Designing a minibinder against a bacterial periplasmic heavy metal sensor

This site on a bacterial periplasmic heavy metal sensor poses a mixed chemical problem. Its helices carry methionines, leucines and aromatic rings alongside many arginines, so a binder has to bury greasy surface while accommodating charges that prefer water. Our candidate is a 65-residue minibinder. All structures and binding effects here are computed from a model of the interface, not measured.

The target: MTADWRKLLPALLAAFALGAAFGSWAQRLGGPRHRMMPPPPAMIVARLDRELKLDPEQRRAVLELLEARRPAAEGLLKEGFEKMEELRRSVHAEVRVLLRPDQQTKLDAFTERMEARRRKRWGEPKK

The starting binder: SKLEEILEELIEKKEENKEFFDKLLDKVKNSPPDFVDFVEGNKGYFQDVFDDLIEMVLEAIKDAQ

This is the structural model for those sequences.
Amino acid sequence: MTADWRKLLPALLAAFALGAAFGSWAQRLGGPRHRMMPPPPAMIVARLDRELKLDPEQRRAVLELLEARRPAAEGLLKEGFEKMEELRRSVHAEVRVLLRPDQQTKLDAFTERMEARRRKRWGEPKK
Amino acid sequence: SKLEEILEELIEKKEENKEFFDKLLDKVKNSPPDFVDFVEGNKGYFQDVFDDLIEMVLEAIKDAQ
């Protein structure tokens, strides 16, 4: 029953290596204010190059490392989002069985409104 | 009541989630701003899910009165 958000740490640390140049990217594209997925490796390498003045071999090596780690980091992030959605559905169902039918209808409508607001604020998580 | 038990558990889990992210943010506070924003975004999203669930249970408790 415990949520597994602690298992997100490896993904967040891997995304640290991926996240350097991402600044106002979401703002420029008109998306959600905060990014929930790591930026592309090439954007990260460009930022690192600008800050550290990488030579061509260093640039290539960092890009190769980030590209190799990206699928695992994305997989862990998707797993974390999926586990939070499982928690949400489980709590909703647990509350629902305690309610009368008229109350269940109100609960379902309330939940739908809250989920719609959350999707507008954060965008829909990738499947 | 069972609804109040669910509420108390949600509040506890929300606080645990907040503490996890606050510790992570402290560890990455000197990282590039884009990475800090990424971690803050994830914190915000998970806290919103907990807030929505807590609000749902509070509404259910109010309707039961």
């Amino acid at each position: 029953m415990t949520a597994d958000w602690r298992k997100l740490l490896p993904a967040l640390l891997a995304a640290f290596a991926l996240g350097a140049a991402f600044g106002s990217w979401a703002q420029r594209l008109g998306g959600p204010r905060h990014r929930m997925m790591p930026p592309p490796p090439a954007m990260i390498v460009a930022r690192l190059d600008r800050e550290l003045k990488l030579d061509p071999e260093q640039r290539r090596a960092v890009l190769e490392l980030l590209e190799a780690r990206r699928p695992a980091a994305e997989g862990l992030l998707k797993e974390g989002f999926e586990k939070m959605e499982e928690l949400r559905r489980s709590v909703h169902a647990e509350v629902r069985v305690l309610l009368r039918p008229d109350q269940q209808t109100k609960l379902d409508a309330f939940t739908e409104r809250m989920e719609a607001r959350r999707r507008k604020r954060w965008g829909e998580p990738k499947k | 009541s069972k609804l109040e038990e669910i509420l108390e558990e949600l509040i506890e889990k929300k606080e645990e989630n907040k503490e996890f992210f606050d510790k992570l943010l402290d560890k990455v506070k000197n990282s590039p701003p884009d990475f800090v924003d990424f971690v803050e975004g994830n914190k915000g999203y998970f806290q919103d899910v907990f807030d929505d669930l807590i609000e749902m249970v509070l509404e259910a408790i109010k309707d039961a009165q």

Every substitution is in the binder, and each mutant is compared with the baseline, the best design so far.

1. Q: Real talk, are Asp34His and Glu55Asp bad news for binding? A: No, predicted binding is about the same, and the baseline stays. His34 gives up the salt bridge to target Arg47, while Asp55 still touches target Phe110. Binder Lys2 also loses its bridge to target Glu94, so neither ion pair seems essential here.

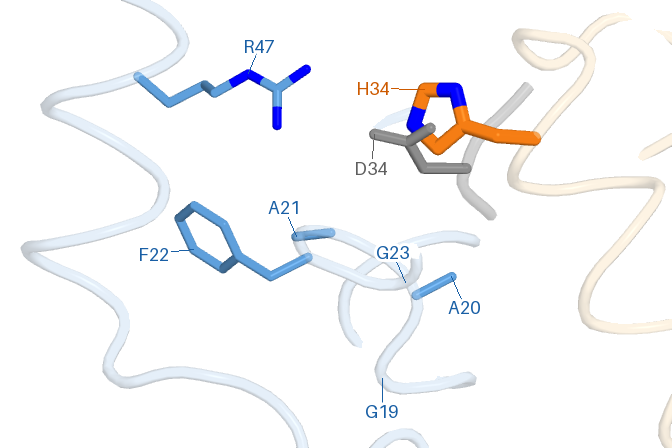
Asp34His with target Ala20, Ala21 and Arg47; in close-ups the old side chain is gray, the new one orange and the target blue. Dashes in these pictures mark polar contacts in a single prediction; some don't hold up in repeat predictions, and the text doesn't count them.

2. Q: Say we engineer in Asp37Gln, Tyr45Glu and Val57Trp. Gain, loss or no real change? A: A large predicted loss, with no reliable placement of the binder. Tyr45 lies against target Met36, Phe81, Arg118 and Trp122, while the other two positions contribute little contact. A charge in place of that ring is a plausible culprit, though the bulk of Trp57 could also matter.

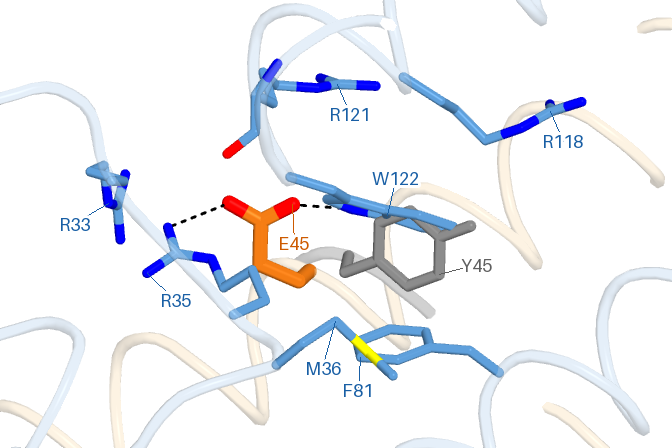
Tyr45Glu with target Met36, Phe81, Arg118 and Trp122.

3. Q: In what direction, if any, do Lys2Ile, Asn42Trp and Asp52Trp move binding? A: Downward, the model predicts. Trp42 reaches target Phe22, Met36, Leu77 and Phe81, and hydrogen bonds to the Met36 backbone. However, Ile2 and Trp52 forfeit salt bridges to target Glu94 and Arg118. The binder shifts and its Tyr45, Phe46 and Val49 lose contacts, so the added bulk apparently fails to compensate.

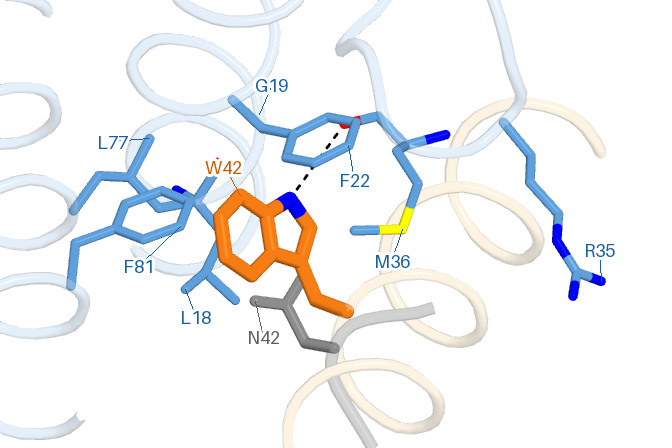
Asn42Trp with target Phe22, Met36, Leu77 and Phe81.

4. Q: How does predicted affinity change with Phe46Tyr and Met56Arg? A: It falls sharply, and no convincing complex forms. In the baseline, Phe46 meets target Phe81 and Met84, and Met56 nestles among target Val91, His92, Val95, Leu107 and Phe110. Putting a charge in that largely greasy pocket is probably the costlier change.

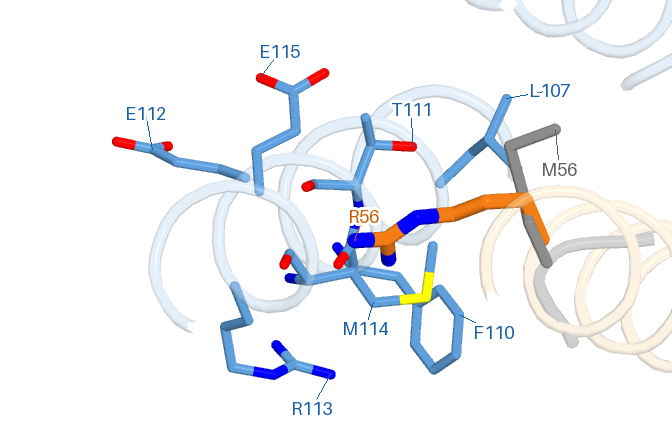
Met56Arg, laid onto the earlier design's pose, with target Leu107, Phe110 and Met114.

5. Q: Are Phe20Gly and Phe38Met together beneficial, detrimental or neutral? A: Beneficial, by prediction, and both enter the baseline. Position 20, in the binder's first helix, has no steady target contact before or after. As the pose shifts, position 38 trades target Met36, Met37, Pro38 and Leu77 for Arg35. Flexible methionine may ease the fit, but the contacts alone do not explain the gain.

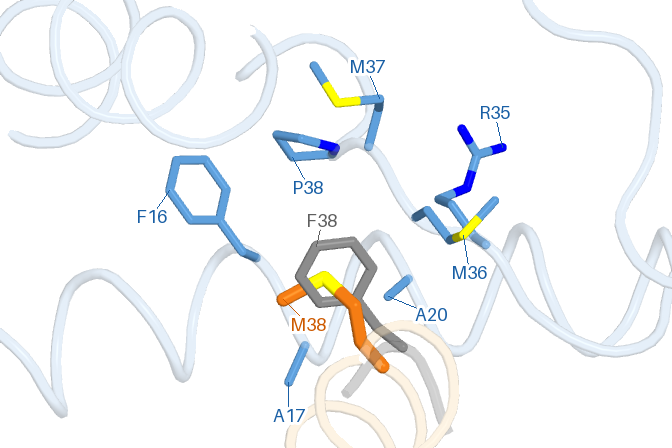
Phe38Met with target Arg35, Met36, Met37 and Pro38.

6. Q: Is the binder improved by Ile6Val, Leu10Trp and Met38Trp? A: It appears not; predicted binding is far worse and the pose becomes uncertain. In the first helix, Ile6 rests on target Glu94 and Val95, and Leu10 on target Val91. Shrinking one while enlarging the other may spoil that fit, and Trp38 may be too bulky near target Arg35.

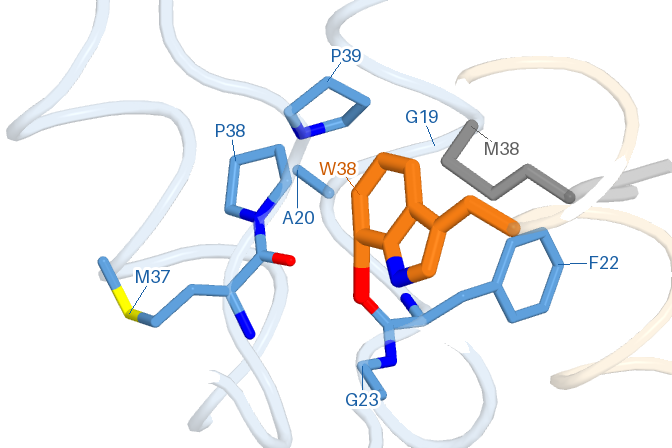
Met38Trp with target Met37, Pro38 and Pro39.

7. Q: Do Asp34Glu, Gly41Ala and Val49Ile spell trouble for binding? A: No, predicted binding rises, and all three join the baseline. In a shifted pose, the longer Glu34 keeps the salt bridge to target Arg47 and also lies along target Pro39 and Met43. Ala41 meets target Arg35, and Ile49 retains target Met84 and Arg118. Each adds one carbon, which may fill small gaps, and alanine also suits a helix better than glycine.

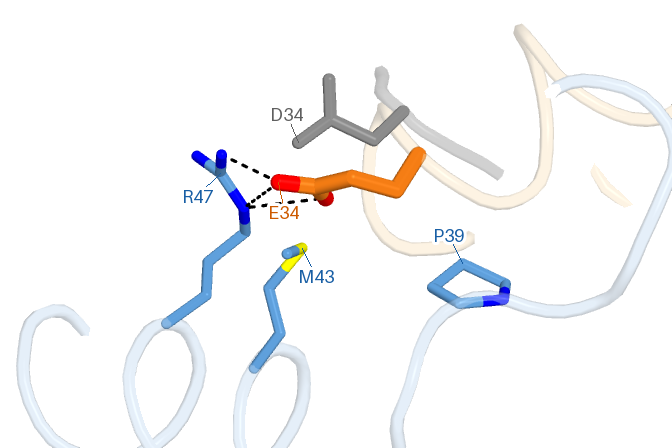
Asp34Glu with target Pro39, Met43 and Arg47, the old binder laid onto the new pose.

8. Q: Suppose we build in Pro32Leu, Tyr45Trp and Phe46Tyr. Gain, loss or no real change? A: A predicted gain, and the trio is carried forward. The binder shifts, bringing loop residue Leu32 to target Ala11 and Glu34 to target Ile44. Trp45 keeps target Met36, Phe81 and Trp122, exchanging Arg118 for Met84. Tyr46 preserves its ring contacts and adds a hydrogen bond to the backbone of target Gly80. The credit is shared, but tolerance of Tyr46 points to Arg56 as the problem in mutant 4.

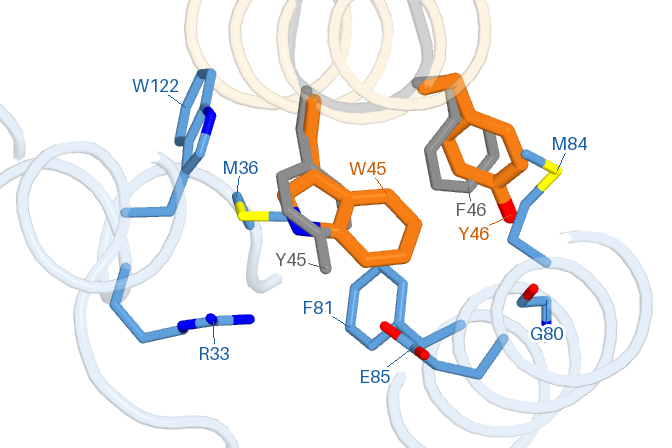
Tyr45Trp and Phe46Tyr with target Met36, Gly80, Phe81, Met84 and Trp122, the old binder laid onto the new pose.

9. Q: Which way, if either, do Asn42Lys and Asp48Thr move binding? A: Steeply downward, by prediction. Lys42 touches target Leu18 instead of hydrogen bonding to the backbone of target Met36. Thr48 contacts target Arg118 but loses the salt bridge to Arg121 and the hydrogen bond to Trp122. Binder Leu32, Glu34 and Ala41 shed contacts too, suggesting that these polar links help seat the binder.

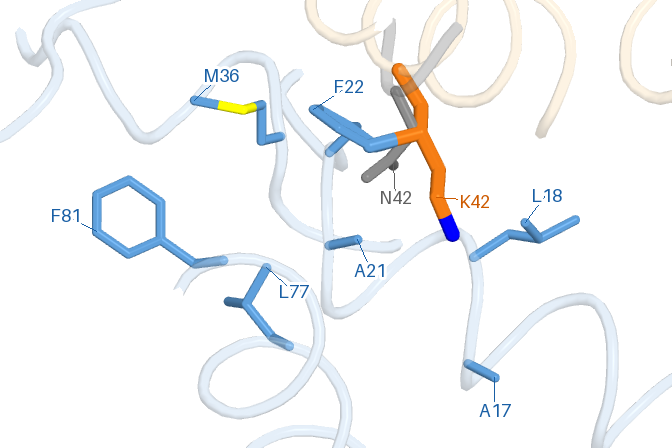
Asn42Lys with target Leu18, Met36 and Phe81.

10. Q: What happens to predicted affinity with Tyr46Phe, Phe50Asn and Ala60Leu? A: It falls a long way. Phe46 cannot hydrogen bond to target Gly80, and small, polar Asn50 only grazes target Met84 and Leu87, which the ring had covered. Leu60 reaches target Val95 and Leu99, but binder Ile6 and Met56 lose hold of target Val95 and Val91, respectively, perhaps through crowding.

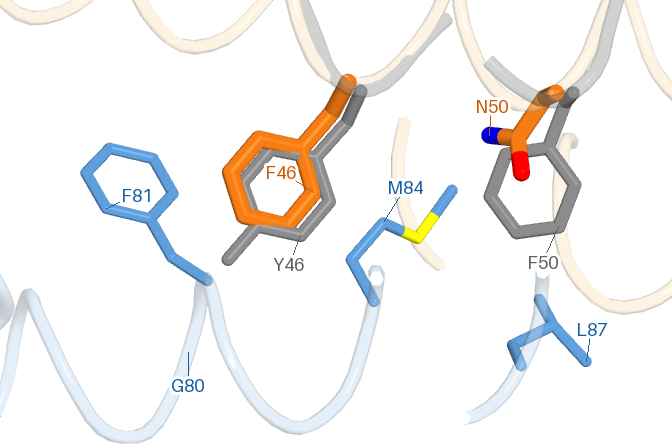
Tyr46Phe and Phe50Asn with target Gly80, Phe81, Met84 and Leu87.

11. Q: Which label fits Lys2Asp with Pro33Ala: beneficial, detrimental or neutral? A: Strongly detrimental in the model, which finds no dependable pose. Lys2 pairs with target Glu94 and touches target Leu98, so aspartate would bring like charges together. Pro33 rests against target Arg47, and its rigid ring may also set the start of the binder's second helix.

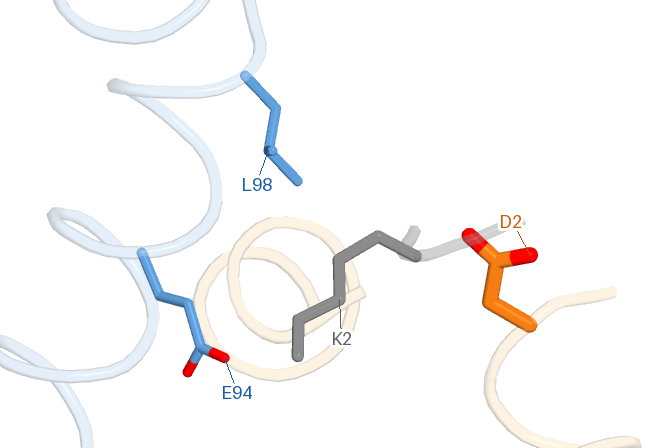
Lys2Asp, laid onto the earlier design's pose, with target Glu94 and Leu98.

12. Q: Do Asn42Glu and Glu55Gly improve the binder? A: It appears not; predicted binding worsens greatly. Glu42 still touches target Met36 but drops the hydrogen bond to its backbone. Gly55 has little contact with target Phe110 and may loosen the helix. Binder Glu34 also comes away from target Pro39, Met43 and Ile44.

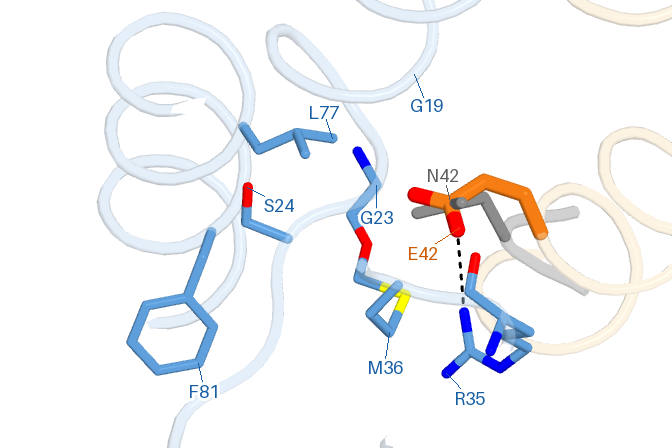
Asn42Glu with target Arg35, Met36 and Phe81.

13. Q: Honestly, are Leu32Tyr and Trp45Leu bad news? A: Yes, predicted binding suffers. Tyr32 touches target Pro10 in place of Ala11, and Leu45 swaps target Met84 for Arg118. Binder Tyr46 gains a hydrogen bond to the backbone of target Phe81, but Glu34 leaves target Pro39 and Met43. Leucine probably fills the space less well than a broad indole ring.

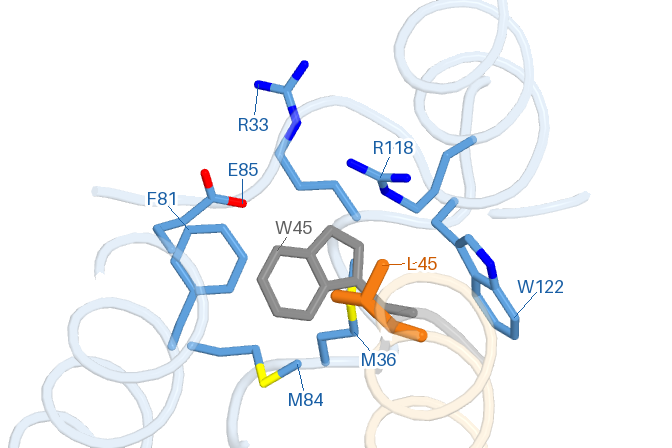
Trp45Leu with target Met36, Phe81, Met84, Arg118 and Trp122.

14. Q: Say we introduce Glu34Lys and Tyr46Arg. Gain, loss or no real change? A: A large predicted loss, leaving the binder without a credible position. Lys34 would face target Arg47 with a like charge, and Arg46 would put a charge where a ring meets target Phe81 and Met84. Either could be responsible.

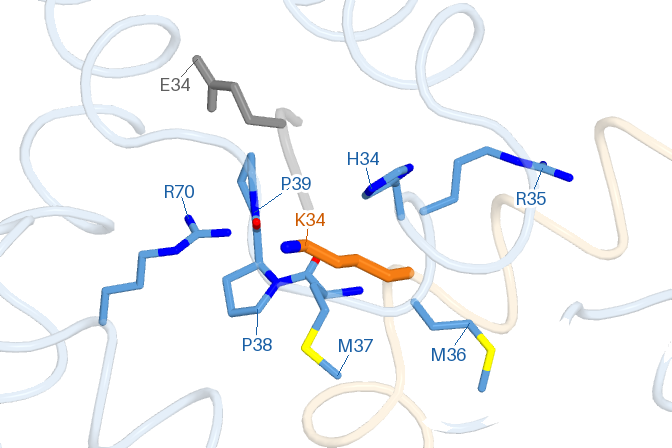
Glu34Lys, laid onto the earlier design's pose, with target Met37, Pro38 and Pro39.

15. Q: In what direction, if any, do Leu32Trp, Trp45Tyr and Asp48Trp take binding? A: Far downward in the prediction, with no trustworthy pose. Trp48 cannot supply the carboxylate that engages target Arg121 and Trp122, and Trp32 may be oversized beside target Ala11. Tyr45 appears in earlier baselines, so it seems unlikely to cause the collapse alone.

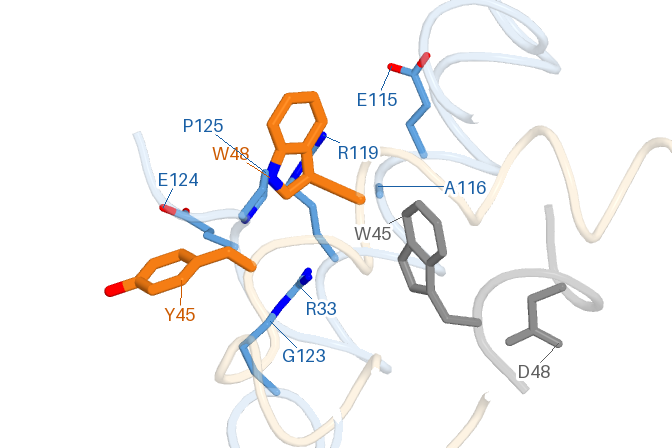
Trp45Tyr and Asp48Trp, laid onto the earlier design's pose, with target Arg33, Glu115 and Arg119.

16. Q: How does predicted affinity respond to Asn42His, Trp45Tyr and Asp52Asn? A: It falls. His42 adds contacts with target Leu77 and Phe81 but loses the backbone hydrogen bond to target Met36. Tyr45 exchanges target Met84 for Arg118. Asn52 stays against target Met114 yet, being uncharged, forfeits salt bridges to Arg117 and Arg118. Like mutant 3, this hints that the acid matters.

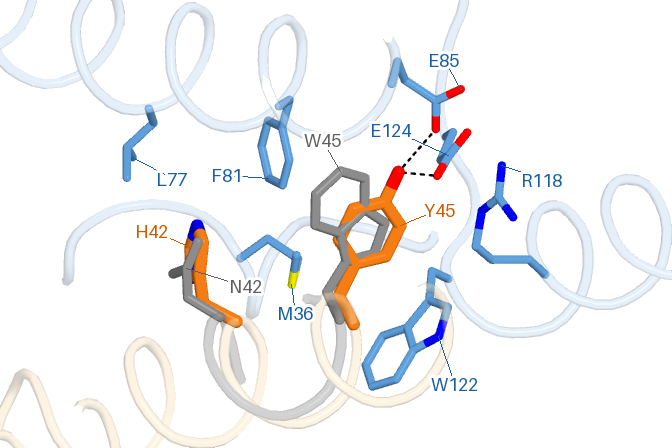
Trp45Tyr and Asn42His with target Met36, Leu77, Phe81, Arg118 and Trp122.

17. Q: Choose a label for Glu34Ala, Trp45Phe and Glu59Ala: beneficial, detrimental or neutral? A: Detrimental, the model predicts. Ala34 keeps only an uncharged contact with target Arg47, Phe45 trades target Met84 for Arg33, and Ala59 lets go of target Phe110. A new salt bridge between binder Asp63 and target Lys106 apparently cannot offset the trimmed side chains.

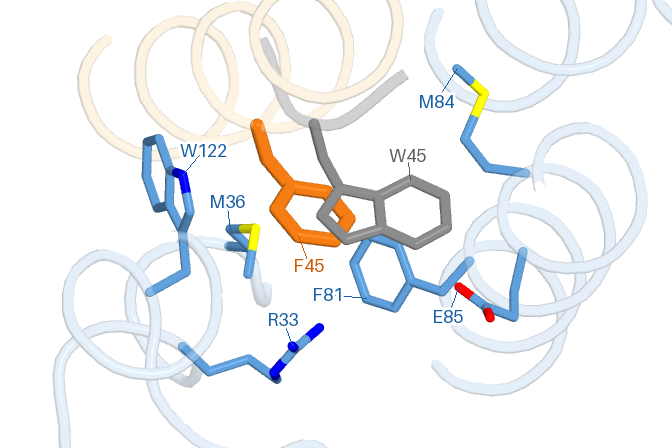
Trp45Phe with target Arg33, Met36, Phe81, Met84 and Trp122.

The best design is mutant 8, which combines Phe20Gly, Pro32Leu, Asp34Glu, Phe38Met, Gly41Ala, Tyr45Trp, Phe46Tyr and Val49Ile. It is predicted to bind far better than the start, with a confidently modelled interface.

Its sequence: SKLEEILEELIEKKEENKEGFDKLLDKVKNSLPEFVDMVEANKGWYQDIFDDLIEMVLEAIKDAQ

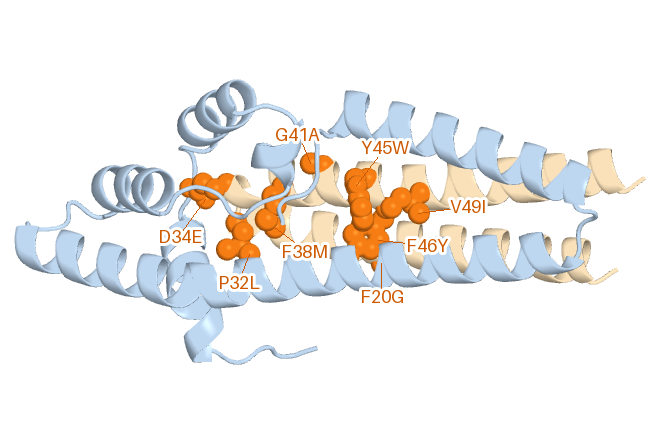
The final complex, with the target pale blue, the binder pale orange and side chains that differ from the start as orange spheres.

So what does this target want? Substitutions came in groups, so each preference is an inference. The predictions favor a hydrophobic face on the binder's second helix: Trp45, Tyr46, Ile49 and Phe50 around target Met84, followed by Leu53 and Met56 near target Val91. Leu3, Ile6 and Leu10 extend that face from the first helix. Near the binder's loop, they favor modest side chains such as Leu32, Met38 and Ala41.

They also favor well-placed polar partners. Binder Glu34, Asp48 and Asp52 meet target Arg47, Arg121 and the Arg117/Arg118 pair, respectively, although the bridge at 34 seems dispensable in the starting design. Lys2 complements target Glu94, and Asn42 and Tyr46 hydrogen bond to the target's backbone. The predictions argue against charges at binder positions 42, 45, 46 and 56, charge reversals at 2 and 34, removing the acids at 48 and 52, and adding tryptophans simply to make more contact.